Side-chain swaps in a minibinder against an aldehyde-activating protein

A tryptophan in a loop is the landmark of this site on the aldehyde-activating protein from Alphaproteobacteria. Nearby lie strands rich in tyrosine and phenylalanine, along with several polar and charged residues. The binder is a 69-residue miniprotein with three helices.

Target sequence: MTKMHTASCKCGRVSFEIELDSYNVGICHCSDCQKISGSHFANIYHKDEIKFQGAEFITVYDSSDWAKRAFCGVCGSNLYYKFKQAEGYSLAAGLFDDQRDFTLQTQLFVDKKPAYLNIANVTEDMTEAEIRAKYNF

Starting binder: QSREEKNRRALRRLIELAREALREEDPVERMARLFQIAMMLEAIMSDPASRGLEDLAEEVVRLLREVAR

Predicted complex (target, then binder):
Amino acid sequence: MTKMHTASCKCGRVSFEIELDSYNVGICHCSDCQKISGSHFANIYHKDEIKFQGAEFITVYDSSDWAKRAFCGVCGSNLYYKFKQAEGYSLAAGLFDDQRDFTLQTQLFVDKKPAYLNIANVTEDMTEAEIRAKYNF
Amino acid sequence: QSREEKNRRALRRLIELAREALREEDPVERMARLFQIAMMLEAIMSDPASRGLEDLAEEVVRLLREVAR
């Protein structure tokens, strides 16, 4: 029996409750994610469509031809990254009230990670190719 | 080498990763890979040094659409 997880933006206007089928957290260090999140973007993939409470407060940013990002238009909380032709979301991990079961598994663009930050976790991708895509080979 | 050469190599790498994702049988892992590749593609194509590399980016998107099917 999977656990229901509650999540919300800082002001509480946007919220949702879902069953997570994975607790794997990924981090993206690219400059776009840093500008949007204020630091790296820590995210968790959710496979299903979400019924958002307070959806009228969501502002969608059409970030590329293939993807969009969203945030709360009132408080600015980052919500998700989404590929336009697929179900599911990369949800900002910080939205969740209970993160105790989350595990950091992957990092993207580690060559863009600012020098003031050092992450001690040992992380890797699912394949050797995904590890090598860290942009420093 | 140049930033353009690094970005060209990174895009060819994303094509390889997308082809690997097509062979992933676990639907949750398959889609997680898709989202990672989409994010990496966006980051690479935001770099002005990637101007002129749009054909490679289009190939990545085409493969990701296949992954999503």

At the start, binder helix 2 makes most of the contacts, running from target Y45 past Y81 to D32. Helices 2 and 3 both meet the landmark tryptophan, W66, while helix 1 reaches target R132 and Y135. All structures here are predicted, and the binding outcomes are computed from them, not measured. Each trial applies one or more swaps to the running best and is compared with it.

Trial 1. L34F causes a large predicted loss against the starting design. Binder L34, in helix 2, rests against target F83, and with phenylalanine there the complex can no longer be modelled reliably. Pairing two aromatic rings looks reasonable, but the larger side chain may be hard to accommodate in this particular sequence. The start remains the running best.

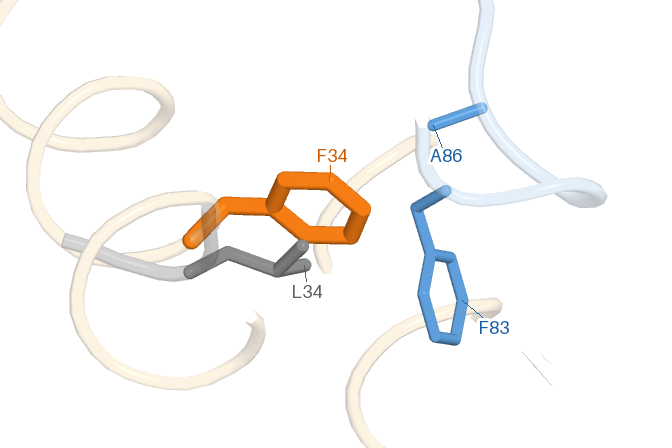
The L34F swap beside target F83 and A86, with the old side chain gray, the new one orange and target residues blue. Each close-up shows one of several predicted models, with close polar atoms joined by dashes; the text goes by what most predictions agree on, which may be fewer bonds.

Trial 2. R3E raises predicted affinity and is carried forward. Neither arginine nor glutamate at this early position in helix 1 keeps a steady contact with the target. Elsewhere, binder V28 leaves target Y45, and binder R13 comes close to the similarly charged target K134. These contacts do not explain the gain, so the charge reversal may act indirectly.

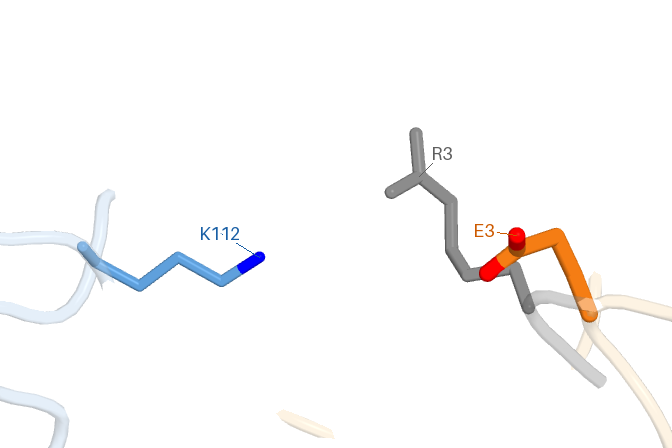
The R3E swap, shown with target K112.

Trial 3. L41F makes predicted binding much weaker. Leucine and phenylalanine both lie against target W66 from helix 2, but after the swap binder A38 loses its backbone hydrogen bond to W66, and binder E42 stops packing against target S63. A rigid ring may crowd the tryptophan loop and displace neighbouring contacts. L41 stays.

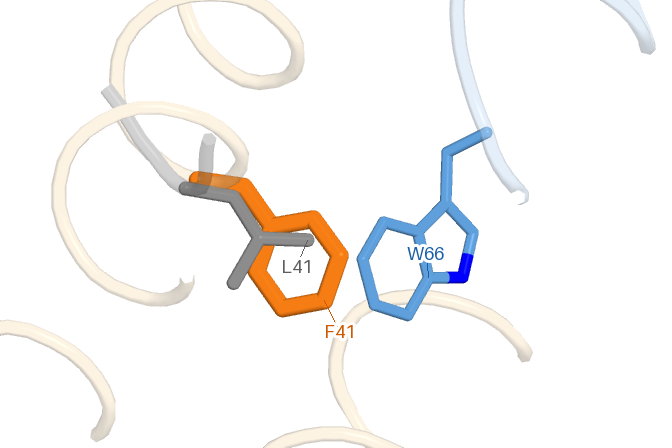
The L41F swap next to target W66.

Trial 4. F35V underperforms in silico and is set aside. Binder F35, in helix 2, sits among target Y45, Y81, K82, F83, G88, Y89 and S90, whereas valine reaches only Y45. The short, branched side chain probably leaves much of this aromatic patch uncovered. Staying hydrophobic does not appear to make up for lost size.

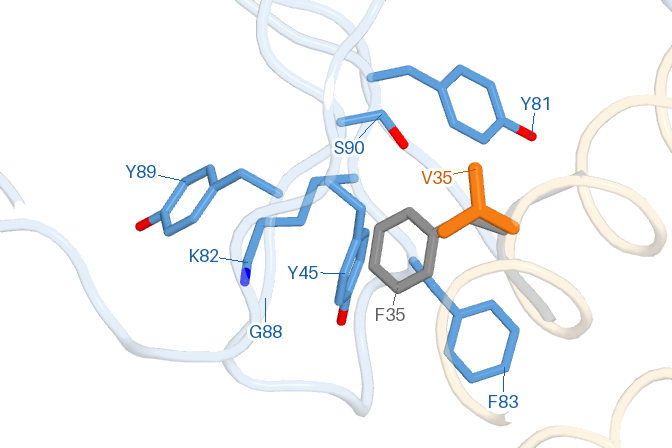
The F35V swap among target Y45, Y81, K82, F83, G88, Y89 and S90.

Trial 5. A32E/L34F gives a predicted gain and becomes the running best. Binder A32, in helix 2, touched only target Y45; glutamate keeps that contact and adds hydrogen bonds to target S22 and N24. Binder F34 meets target F83 and A86, although F35 gives up target K82 and F83, and A38 loses its backbone bond to target W66. Since L34F alone fared badly in trial 1, the new polar contacts are a plausible source of the gain. A32E is not tested alone, however, and position 3 also differs from trial 1, so the credit belongs to the pair.

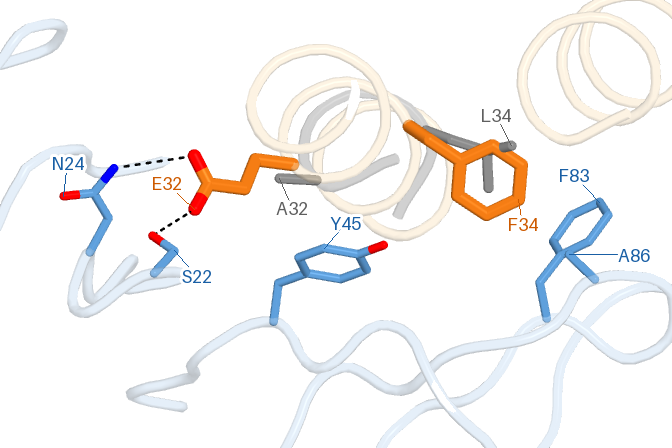
The A32E/L34F swaps with target S22, N24, Y45, F83 and A86.

Trial 6. L41W is predicted to destabilize the complex greatly and is dropped. The new tryptophan still contacts target W66, but binder M45, a turn further along helix 2, no longer does. A new contact between binder M39 and target L108 does not compensate. Together with trial 3, this suggests that W66 is better served by a compact aliphatic side chain at position 41 than by another ring.

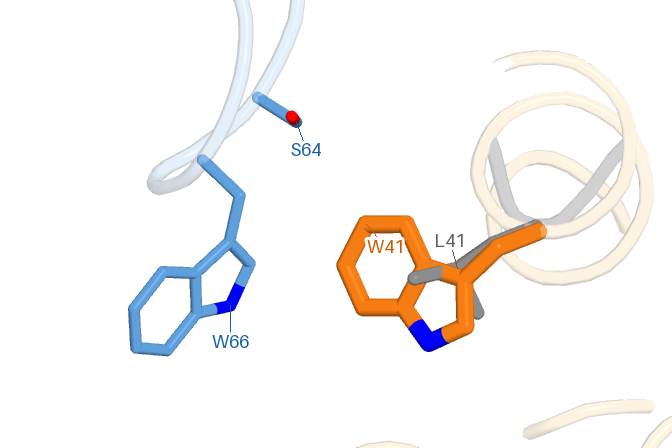
The L41W swap beside target S64 and W66.

Trial 7. R13H/E32H lowers predicted affinity sharply, and neither swap is kept. In helix 1, binder R13 lay against target Y135; histidine adds contacts with I131 and F137 and a hydrogen bond to the Y135 backbone. Binder H32 touches target T106 in place of S22, N24 and Y45. Losing the glutamate's hydrogen bonds may outweigh the additions in helix 1, but the two effects cannot be separated.

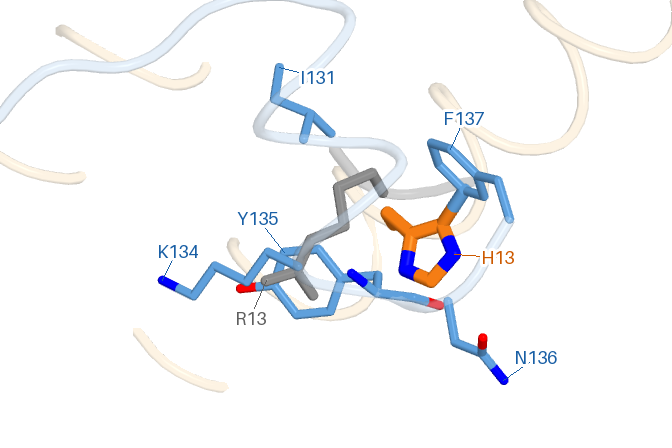
The R13H swap with target I131, K134, Y135, N136 and F137.

Trial 8. V28Y/E42H brings a large predicted loss, leaving the running best unchanged. In helix 2, binder V28 only grazes target D21, S22 and Y45, while E42 forms a salt bridge with target R69 and a hydrogen bond to S63. The variant has no dependable bound structure. Histidine cannot supply a negative charge for R69, which is one likely cause, though the bulk of Y28 may also contribute.

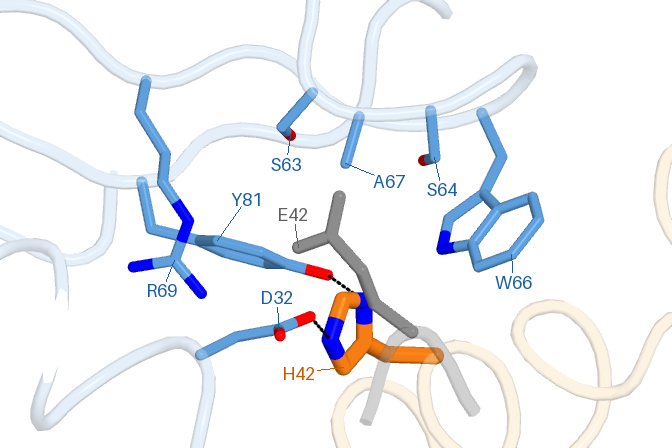
The E42H swap amid target D32, S63, S64, W66, A67, R69 and Y81.

Trial 9. R13A leaves predicted affinity essentially unchanged, so the running best keeps its arginine. The contact with target Y135 gives way to one between alanine and target I131. Removing a long, charged side chain at so little cost suggests that R13 contributes little, or that the new nonpolar contact makes up for it.

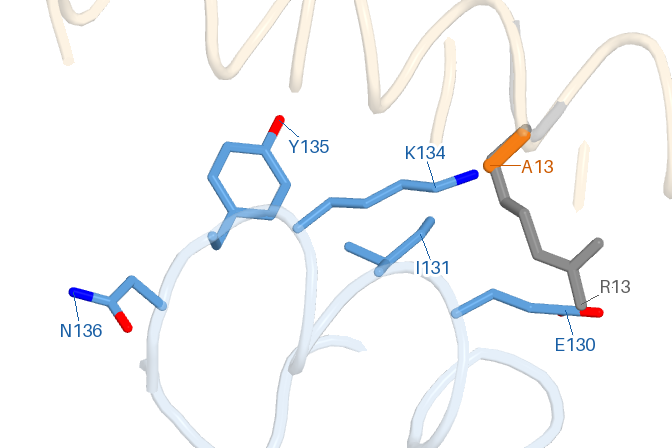
The R13A swap near target E130, I131, K134, Y135 and N136.

Trial 10. M31Y/M40L underperforms in silico by a wide margin, and both helix 2 methionines stay. Binder Y31 touches target Y45, as methionine did. Binder L40 keeps target F109 but trades L108 for I131, and E42 loses its packing against target S63. Flexible, unbranched methionine may follow these surfaces better than a ring or a branched chain, although either swap could be responsible.

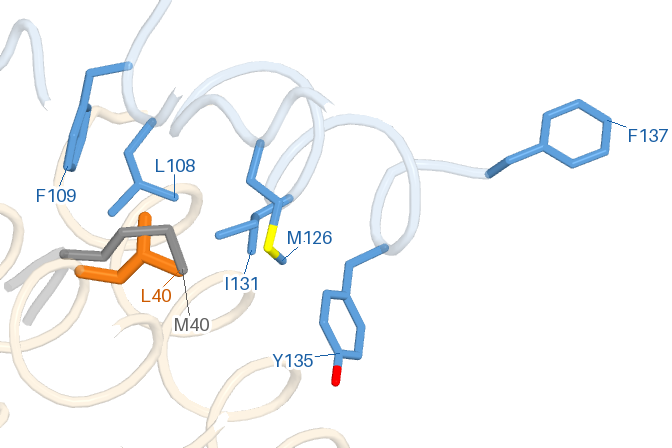
The M40L swap with target L108, F109, M126, I131, Y135 and F137.

Trial 11. Q36L/E42Q weakens predicted binding severely and is discarded. Binder Q36, in helix 2, lies against target L108, so leucine might seem a natural partner, yet the variant cannot be placed on the target with confidence. Glutamine at position 42 has nearly the shape of glutamate without its charge. Loss of the salt bridge to target R69 is therefore a reasonable suspect, without clearing Q36L.

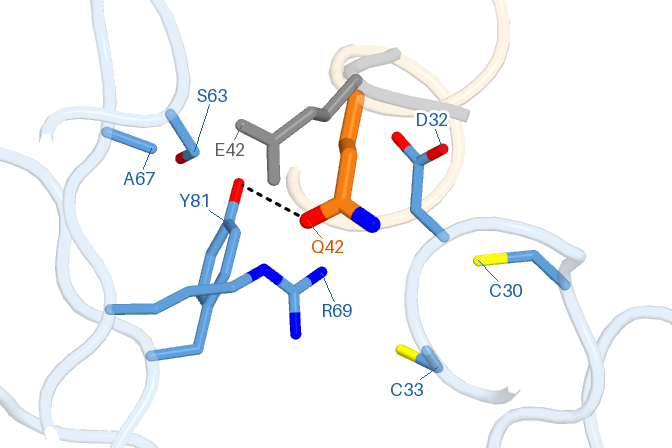
The E42Q swap among target C30, D32, C33, S63, A67, R69 and Y81.

Trial 12. A43I produces a steep fall in predicted affinity, so alanine is retained. Its methyl group, late in helix 2, fits against target C30 and F109, and the isoleucine variant yields no trustworthy binding arrangement. Because this is a single swap, the loss can be assigned to it. The simplest inference is that there is too little room for a larger, branched side chain.

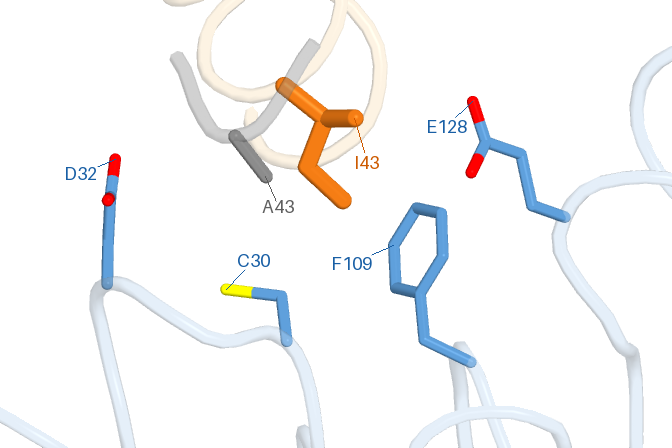
The A43I swap beside target C30, D32, F109 and E128.

Trial 13. M40F/S46H is predicted to destabilize the complex strongly and is not adopted. Binder F40 keeps target L108 and F109 and adds M126 and I131. Further along helix 2, H46 preserves the serine's hydrogen bond to target D32 and adds one to the backbone of target S63. Binder F34 loses target A86, but the contacts hardly explain so large a loss. Touching more of the target does not guarantee a better fit.

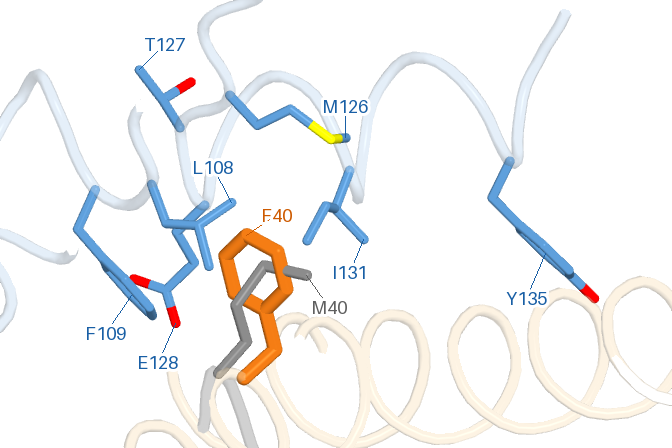
The M40F swap with target L108, F109, M126, T127, E128, I131 and Y135.

Trial 14. E32Y/S46Y results in a large predicted loss, and the running best stands. Binder E32 hydrogen-bonds to target S22 and N24, and binder S46 to target D32, at opposite ends of the helix 2 contact surface. With tyrosines at both, the bound orientation is uncertain. Tyrosine can also form hydrogen bonds, but its hydroxyl sits beyond a bulky ring and may be unable to meet the same partners.

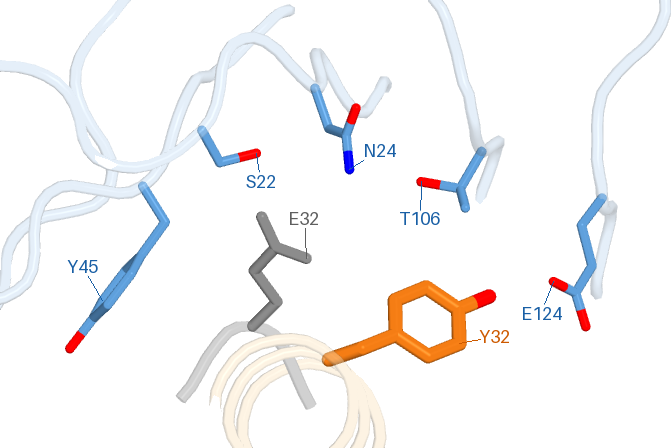
The E32Y swap near target S22, N24, Y45, T106 and E124.

Trial 15. Q36Y/E42F makes predicted binding far weaker and is rejected. No reliable complex emerges, so only the old contacts can guide us: binder Q36 against target L108, and E42 with target S63, S64 and R69. A phenylalanine side chain can make neither the glutamate's hydrogen bond nor its salt bridge, and tyrosine may additionally crowd L108.

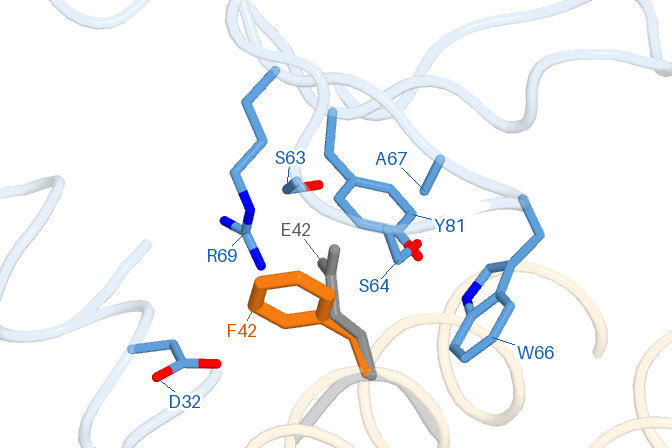
The E42F swap, with the variant laid onto the earlier design's pose, among target D32, S63, S64, W66, A67, R69 and Y81.

Trial 16. E32Y/M45Y underperforms heavily in silico, and neither tyrosine is carried forward. Binder Y32 still touches target Y45 and hydrogen-bonds to T106, but the bonds to S22 and N24 are gone. The tyrosine at binder position 45 stays against target W66, which binder A57 now also meets, while F35 loses target Y81 and E42 shifts its packing from target S64 to Y81. As in trial 7, T106 may be a poor substitute for the glutamate's partners, though a ring beside W66 could also be costly.

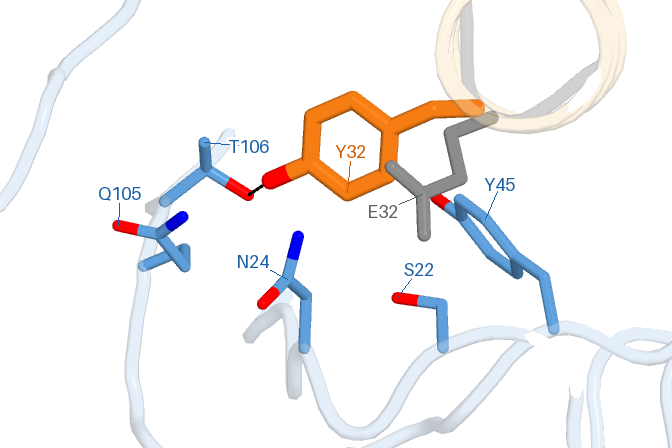
The E32Y swap with target S22, N24, Y45, Q105 and T106.

Trial 17. M39Y/E42Q sends predicted affinity far below that of the running best, which is retained. Binder M39, midway along helix 2, lies against target F41 and Y81, and the variant's placement is too uncertain to read. Tyrosine may be too rigid to settle against those rings, and glutamine again removes the charge facing target R69. Either change, or both, could account for the result.

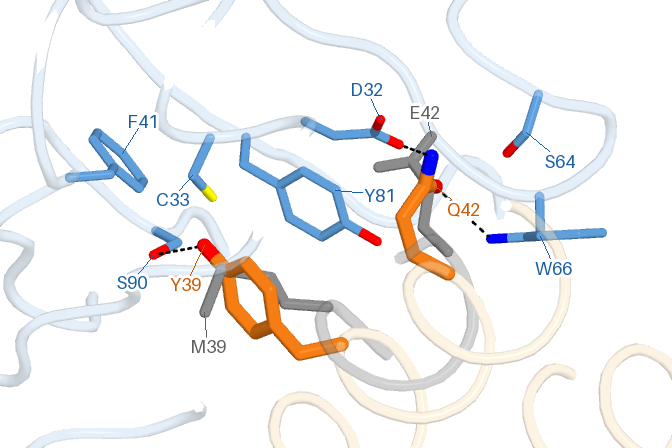
The M39Y/E42Q swaps with target D32, C33, F41, S64, W66, Y81 and S90.

Trial 18. E3R/R13A outperforms the running best in silico and replaces it. Binder position 3 still has no steady target contact. A13 meets target I131 and F137 where arginine met Y135, binder R9 gains target R132 and F137, and binder A10 gains target E128. Helix 1 thus appears to settle more fully against the end of the target chain. R13A alone was neutral in trial 9, and the opposite swap at position 3 helped in trial 2, so the benefit seems to depend on the combination.

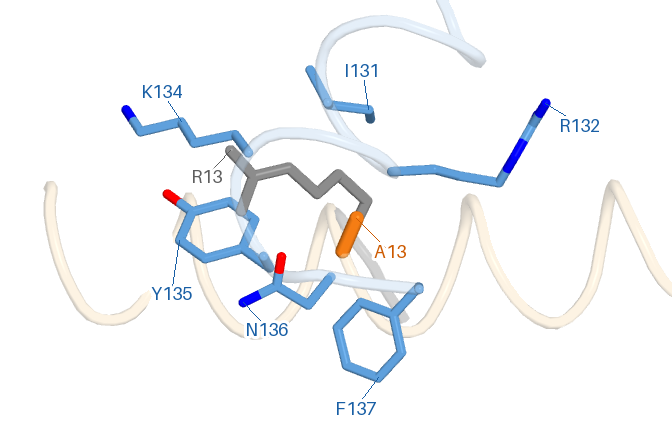
The R13A swap beside target I131, R132, K134, Y135, N136 and F137.

The design from trial 18 is the best overall. It differs from the start by R13A/A32E/L34F, and its predicted binding is far stronger, with a confidently modelled interface.

Final binder: QSREEKNRRALRALIELAREALREEDPVERMERFFQIAMMLEAIMSDPASRGLEDLAEEVVRLLREVAR

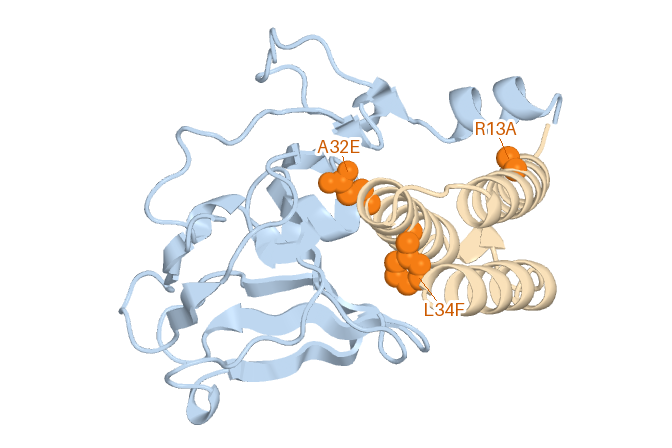
The whole final complex, with the target pale blue, the binder pale orange and the side chains that differ from the start as orange spheres.

For this target, the predictions favor an interface carried by binder helix 2, with a hydrophobic middle of carefully matched sizes. Position 35 prefers phenylalanine to valine for the patch around target Y45, Y81 and Y89. Position 41 prefers leucine against target W66, and position 43 a small alanine against target C30 and F109. The best design also keeps methionines at 31, 39, 40 and 45 and glutamine at 36, although the evidence for these comes only from paired swaps.

Around that middle, the predictions favor specific polar partners: binder E32 for target S22 and N24, E42 for target R69 and S63, and S46 for target D32. Every variant replacing one of these shows a large predicted loss, always alongside a second swap. Other choices depend on context, with binder F34 favored in the company of E32, and A13, facing target I131 and F137, in the company of R3. The changes to avoid, by these predictions, are aromatic rings at 41, added bulk at 43, a small side chain at 35 and, less certainly, the loss of either glutamate at 32 or 42.